# Shaping a nanobody against a CAP-Gly protein

The target is a CAP-Gly domain-containing protein from a bilaterian animal, possibly just one domain of it. The binding site spans a stretch of helix, several strands and neighboring loops.

Target sequence: MGKYNPEEAARREAEKKREEEEEENAVKKIAVNDRCLVSVPGQPVRKGQVMYVGKTEFKPGWWVGIKYDEPMGKNDGTVAGKQYFSCAPKYGGFVKPIHVEVGDFPEDDDLGLDDEL

Starting nanobody: DVQLVESGGGSVQAGGSLRLSCAASGKTFGIGTMGWFRQAPGKEREGVAAGSTTGSGTYYADSVKGRFTVSLDNAENTVYLQMNSLKPEDTALYYCAASRLGLEVALDPDYIDYWGQGTQVTVSS

Predicted starting complex, target first:
């Protein structure tokens, strides 16, 4: 047997449950169709629309599926053969709820901006 | 607040077909999953079929695969259940259900945000 410690294993499992509960509370403020801003460390800030809120088969915990306004994602809403939502290729991505800010983030309208100028 | 109104239930002979409809009204923004649960007398409510509002993902209980088809009309906020090759064991009260969450978790009744009043389906042998 390796260096198994039942007390440390139990502590780790309790920490995972607390983190999952905190993520669950965070996703209560996020709904499908919400406009959002996605801020992942080391990456440009991206605007998009929430397309999925829930759990996935590819990784444990809570996830938010995003359709970005530009092709700044990794997928089309399908990951490892399972579809969570649908969008054009490279427009979809999954991020942790802590990286998602929902609010008044309208899609940029080049025609509207031209009209203002 | 969301209200779900089912219709299309009734009595049919074994082997027959029925189509259930459920229209959602009110603050339907944010619904990610719509579907159907059923409850026979003396039994627990169980998931039957559900679909994603933002993709083509569906779920079917093993007991109904190949016989039932769920479909969504997102423009009308309406979910349908086409039930073919009906059996007496399909007799139950059928509930429309909606969740803000994705299909993977919305199969658990604890994650359903809105329930309809139910529509009775009775299949005679």
């Amino acid at each position: 047997m390796g260096k198994y410690n039942p007390e440390e294993a139990a502590r780790r499992e309790a920490e995972k449950k607390r983190e999952e509960e905190e993520e669950e509370n965070a996703v209560k403020k996020i709904a499908v169709n919400d406009r959002c801003l996605v801020s992942v460390p080391g990456q440009p800030v991206r605007k998009g629309q929430v397309m999925y809120v829930g759990k996935t088969e590819f990784k444990p915990g809570w996830w938010v599926g995003i359709k970005y306004d530009e092709p700044m994602g990794k997928n089309d809403g399908t990951v490892a053969g399972k579809q969570y939502f649908s969008c054009a290729p490279k427009y979809g991505g999954f991020v942790k709820p802590i990286h998602v800010e929902v609010g008044d983030f309208p899609e940029d309208d080049d025609l509207g901006l031209d009209d203002e100028l | 607040d969301v209200q779900l109104v089912e219709s299309g239930g009734g009595s049919v002979q074994a082997g027959g077909s029925l189509r259930l409809s459920c229209a959602a009204s009110g603050k339907t923004f944010g619904i990610g999953t719509m579907g159907w649960f059923r409850q026979a007398p003396g039994k627990e409510r169980e998931g039957v079929a559900a679909g994603s509002t933002t993709g083509s993902g569906t779920y079917y209980a093993d007991s109904v695969k190949g016989r039932f088809t769920v479909s969504l009309d997102n423009a009308e906020n309406t979910v349908y259940l086409q039930m073919n090759s009906l059996k007496p064991e399909d007799t139950a009260l059928y509930y429309c259900a909606a969740s803000r969450l994705g299909l993977e978790v919305a199969l658990d009744p604890d994650y359903i945000d809105y329930w309809g009043q139910g529509t009775q389906v009775t299949v005679s042998s």

Numbering is sequential along each chain and follows no antibody scheme. Initially, the binder's CDR1 loop meets target Asn33 and Asp34, while CDR2 meets target Met51, Gln83 and Ser86. CDR3 reaches from the target's helix at Val27, across Val53 and Trp62, to the charged Lys55, Glu57 and Lys82.

All structures and outcomes here are computed predictions, and none comes from an experiment. Each trial makes replacements in the parent, the best design so far, and is compared with it.

## The CDR3 and CDR2 footprint

Trial 1 makes R100Y/Y111I, and the predicted effect is strongly negative. In the parent, binder Arg100 hydrogen-bonds to the backbone of target Val27 and Ile30 and rests against Lys28, while binder Tyr111 lies on target Trp62. The variant cannot be placed reliably on the target. Arginine suits the exposed carbonyls at a helix end, and tyrosine offers a broad packing face, so either loss could be responsible.

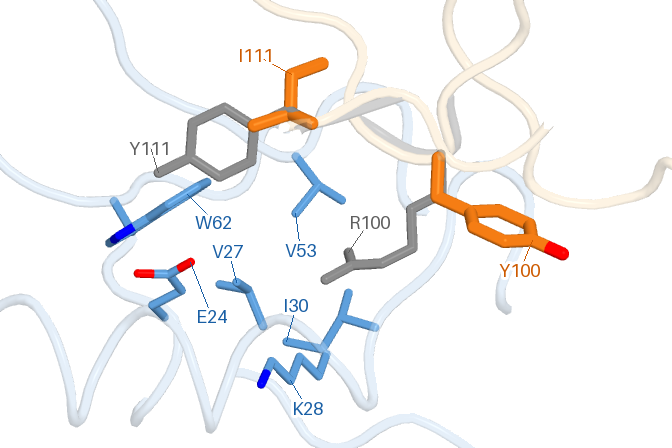
R100Y/Y111I is laid onto the parent's pose near target Val27, Ile30 and Trp62, with old side chains gray, new ones orange and target residues blue. Only one of the repeated predictions is pictured each time, with dashes for its possible hydrogen bonds; a bond that most other predictions lack is treated as absent in the text.

Trial 2, G55S/E104R/V105A, also has a strongly negative predicted effect. The parent's Glu104 forms a salt bridge with target Lys82, despite lying near Glu57, and joins binder Val105 against target Lys55. Binder Gly55 makes little contact. No dependable complex emerges, perhaps because arginine brings positive charge toward the lysines while alanine removes packing surface.

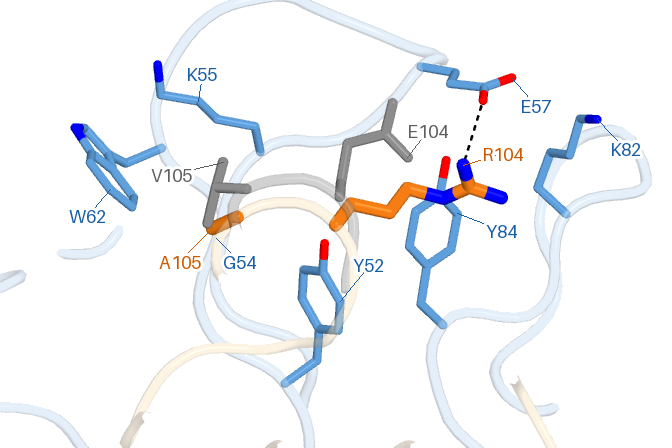
E104R and V105A are shown with target Lys55, Glu57 and Lys82.

For T54S/L103Q in trial 3, the prediction is again strongly negative. Binder Thr54 nestles against target Met51 and hydrogen-bonds to the backbones of Met51 and Ser86, whereas binder Leu103 only grazes target Tyr52. Serine keeps the hydroxyl but lacks the methyl group that may hold it in place. The variant's position is uncertain, however, and neither replacement is tested alone.

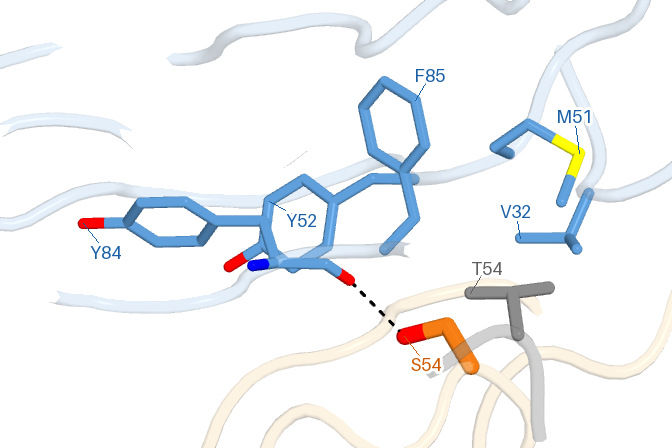
T54S is shown beside target Met51, Tyr52 and Phe85.

## CDR1 and the target's aromatic surfaces

Trial 4 introduces F29H/S52M, with a strongly positive predicted effect. Binder Phe29 simply leans on target Asn33 and Asp34. His29 keeps the Asn33 contact and hydrogen-bonds to Asp34, plausibly a better match for this polar edge. Meanwhile, binder Met52 settles against target Gln83 and Tyr84, where serine scarcely reaches Tyr84. Either change could supply the gain, and both enter the new parent.

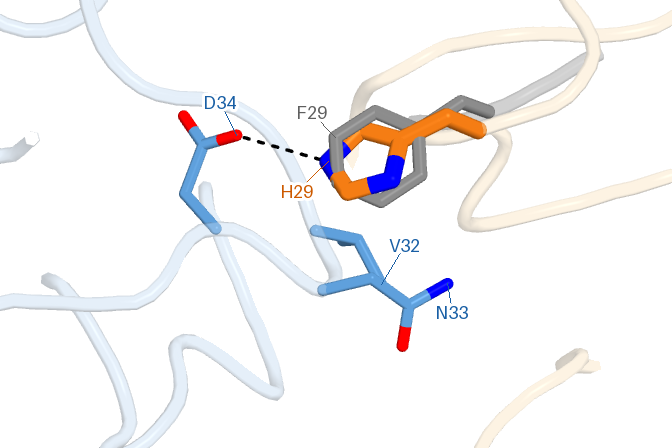
F29H is shown with target Val32, Asn33 and Asp34.

The predicted effect of L101Y, in trial 5, is positive. Like leucine, binder Tyr101 sits against target Val53 and Trp62, and neighboring binder Arg100 gains a hydrogen bond to the backbone of target Lys28. An aromatic ring probably fits this hydrophobic patch better and helps seat the loop. Tyr101 is carried forward.

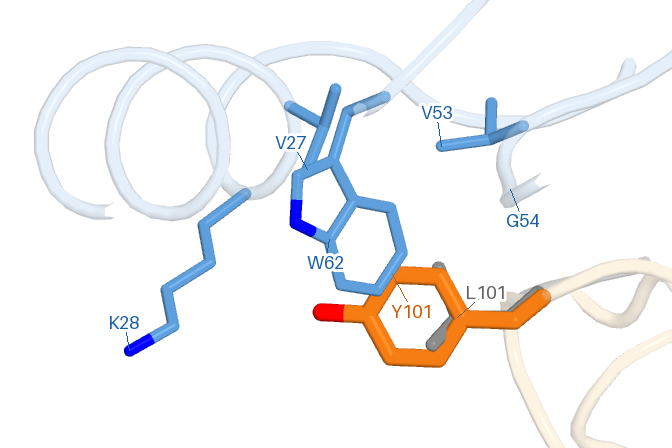
L101Y is shown beside target Val53 and Trp62.

Trial 6 tests M52F/T54Y, and its predicted effect is strongly negative. Rigid rings replace binder Met52, which fits against target Gln83 and Tyr84, and binder Thr54, which sits close to the target backbone at Met51. Crowding is a reasonable inference, although there is no trustworthy arrangement of the variant to confirm it.

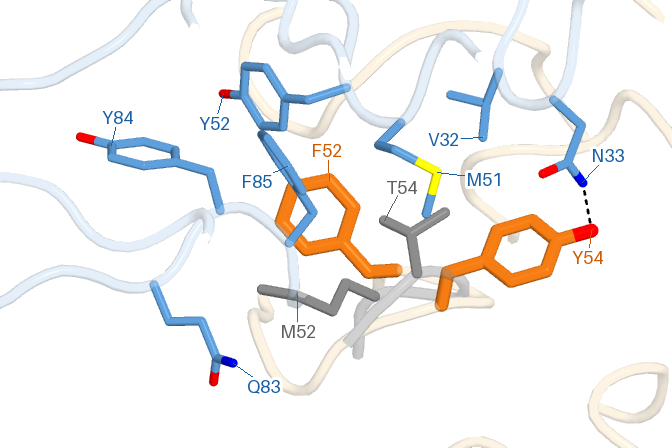
M52F/T54Y is shown among target Met51, Gln83 and Tyr84.

With H29M/S56P, trial 7 gives a strongly negative prediction. Binder Met29 contacts target Asn33, including through a backbone hydrogen bond, but loses the bond to Asp34. Binder Pro56 touches target Gln83 without serine's hydrogen bonding. Binder Gly57 and Arg100 also lose bonds to target Gln83 and Val27, respectively. The cost may lie in these accumulated polar losses, and the parent is retained.

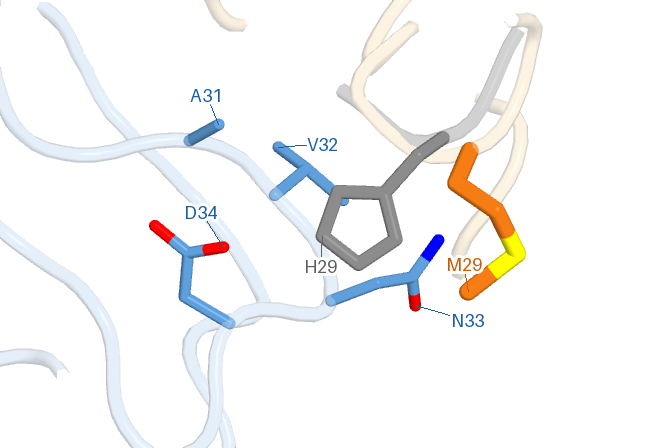
H29M is shown with target Asn33 and Asp34.

## The loops around target Glu57 and Gln83

Trial 8 combines G55S/G57R/E104L, and the predicted effect is positive. Binder Leu104 gives up the salt bridge to target Lys82, but removes a negative charge near Glu57 and lies along target Lys55, Thr56 and Glu57. Binder Arg57 forms a salt bridge with that same glutamate and, like the glycine before it, hydrogen-bonds to target Gln83. Binder Ser55 adds packing against target Gln83 and Phe85, although binder Ser56 loses its backbone bond to Gln83.

Exchanging repulsion for attraction at target Glu57 is a likely explanation. All three replacements pass into the parent.

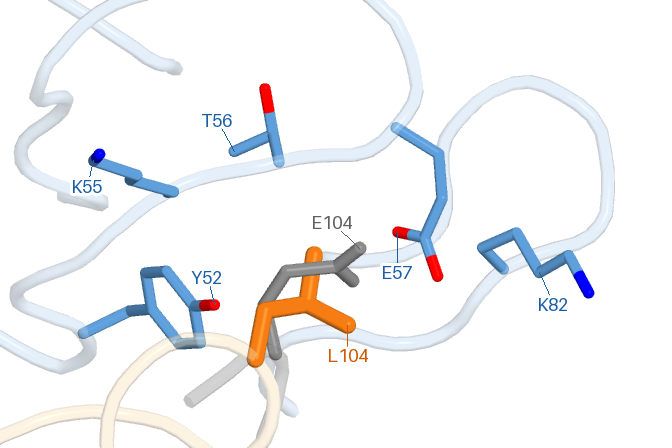
E104L is shown with target Lys55, Thr56, Glu57 and Lys82.

Trial 9 makes the reversion S55G, whose predicted effect is neutral. Binder Gly55 only brushes target Gln83 and Phe85, but binder Ser56 regains its backbone bond to Gln83. The previous gain therefore seems to come from G57R, E104L or both. The parent keeps Ser55.

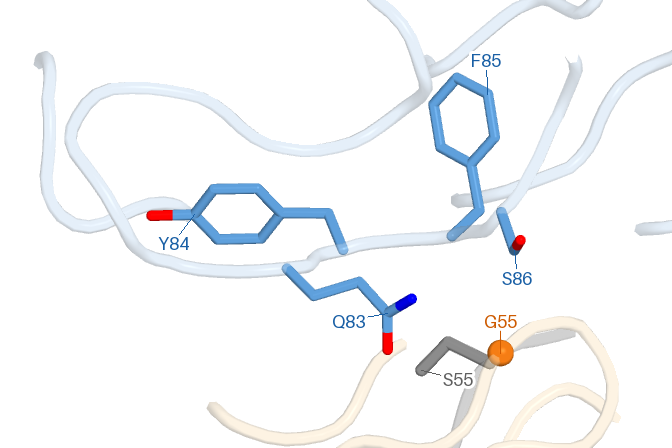
S55G is shown beside target Gln83, Phe85 and Ser86.

In trial 10, Y101D/L104F has a strongly negative predicted effect, and no convincing complex is obtained. Aspartate at binder position 101 would put a charge against target Val53 and Trp62 in place of a ring, which is usually costly. Phenylalanine may also be too bulky for leucine's place along target Lys55 to Glu57.

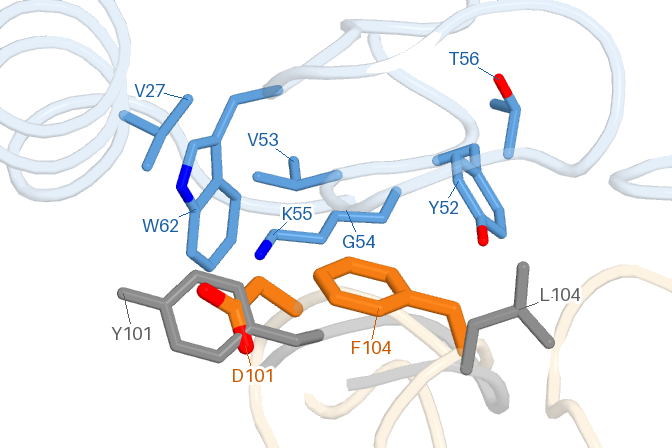
Y101D/L104F is laid onto the parent's pose near target Val53, Lys55 and Trp62.

## The rim of the interface

Trial 11 makes I31T/L103P, and the prediction is negative. Before and after, binder position 31 only skims target Val32, as binder position 103 does target Tyr52, so these contacts do not explain the result. Elsewhere, binder Leu104 loses contact with target Glu57, and binder Ser56 loses its bond to target Gln83. Proline may be reshaping CDR3.

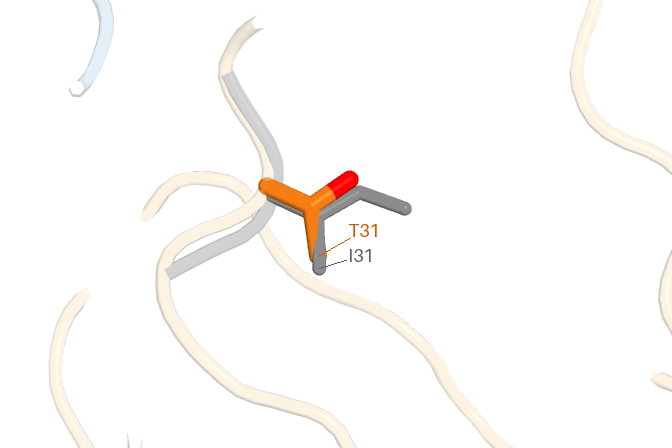
I31T is shown with no target residue close enough to draw.

S56D, in trial 12, leaves predicted binding essentially unchanged. Binder Asp56 loses serine's hydrogen bond to target Gln83 and hardly meets that residue. The bond thus appears dispensable in this parent, which nevertheless keeps Ser56.

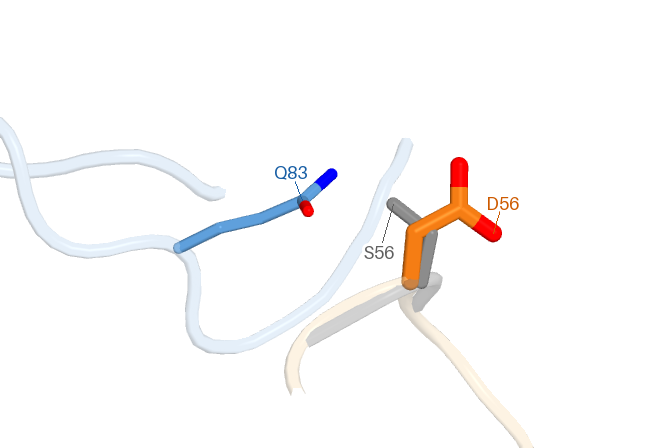
S56D is shown beside target Gln83.

## CDR3 at the helix and Trp62

Trial 13 pairs T53V/Y101F, with a neutral predicted effect. Binder Thr53 has only a glancing contact with target Val32, and valine makes no lasting contact. Binder Phe101 preserves the packing against target Val53 and Trp62 and also reaches Val27. Neither replacement is adopted.

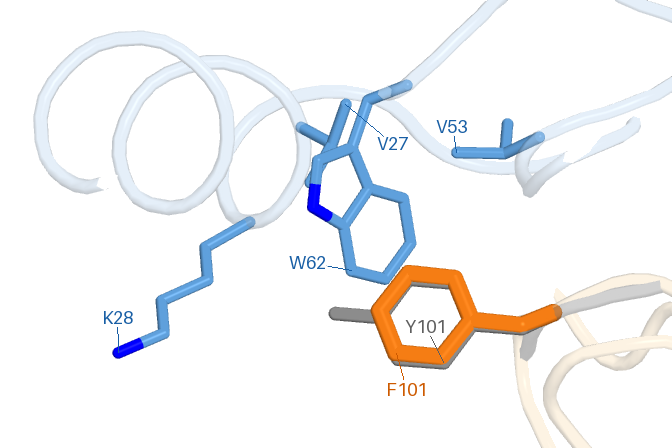
Y101F is shown with target Val27, Val53 and Trp62.

Trial 14 tests Y101F alone, and the prediction is likewise neutral. The ring again meets target Val27, Val53 and Trp62, suggesting that the tyrosine hydroxyl adds little and that T53V has little influence. Tyr101 stays.

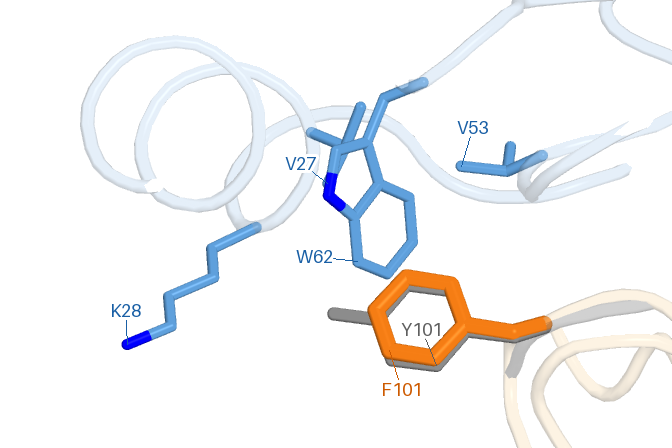
Y101F is shown among target Val27, Lys28, Val53 and Trp62.

For R100F/L103G in trial 15, the predicted effect is strongly negative. Binder Arg100 hydrogen-bonds to the backbone of target Val27, Lys28 and Ile30. Phenylalanine cannot do so and merely grazes target Val32 and Val53. Binder Gly103, like leucine, has little contact with target Tyr52, while binder Leu104 and Val105 lose some packing. Losing the arginine would fit trial 1 as well, although glycine may also loosen the loop.

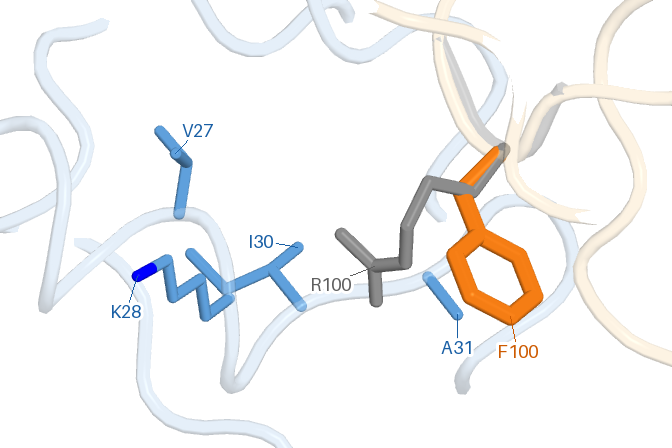
R100F is shown with target Val27, Lys28, Ile30 and Ala31.

## The interface as a whole

The best design is that of trial 8, carrying F29H/S52M/G55S/G57R/L101Y/E104L. Together these have a strongly positive predicted effect relative to the start, and the interface is modelled with confidence.

Final nanobody: DVQLVESGGGSVQAGGSLRLSCAASGKTHGIGTMGWFRQAPGKEREGVAAGMTTSSRTYYADSVKGRFTVSLDNAENTVYLQMNSLKPEDTALYYCAASRYGLLVALDPDYIDYWGQGTQVTVSS

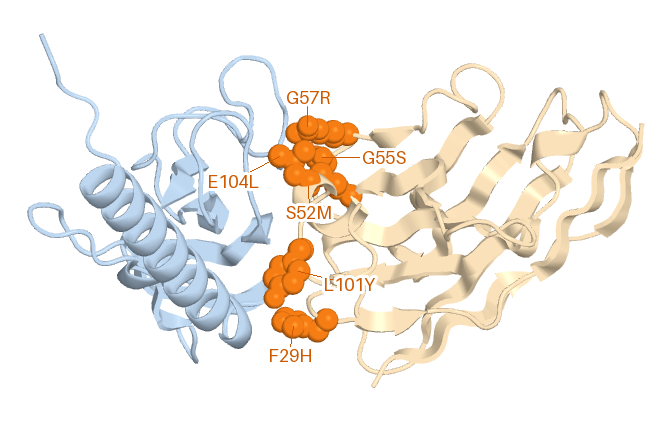
The final complex shows the target in pale blue and the binder in pale orange, with side chains that differ from the start as orange spheres.

In CDR3, the predictions favor arginine at 100 for the backbone at the target's helix end, and tyrosine or phenylalanine at 101 for target Val53 and Trp62. Binder Val105 and Tyr111 add packing on that tryptophan. Near target Glu57, they favor binder Leu104 combined with Arg57. In the other loops, they favor binder His29 for target Asp34 together with a flexible Met52 for target Tyr84, and a compact Thr54 against target Met51. Binder Gly30 and Gly102 supply backbone hydrogen bonds to target Val32 and Val53, respectively.

Binder positions 53, 55 and 56 tolerate some small substitutions. The changes to avoid, inferred from combined replacements, are an aromatic ring at 100, a negative charge at 101, arginine or phenylalanine at 104, shrinking or enlarging Thr54, and proline at 56 or 103.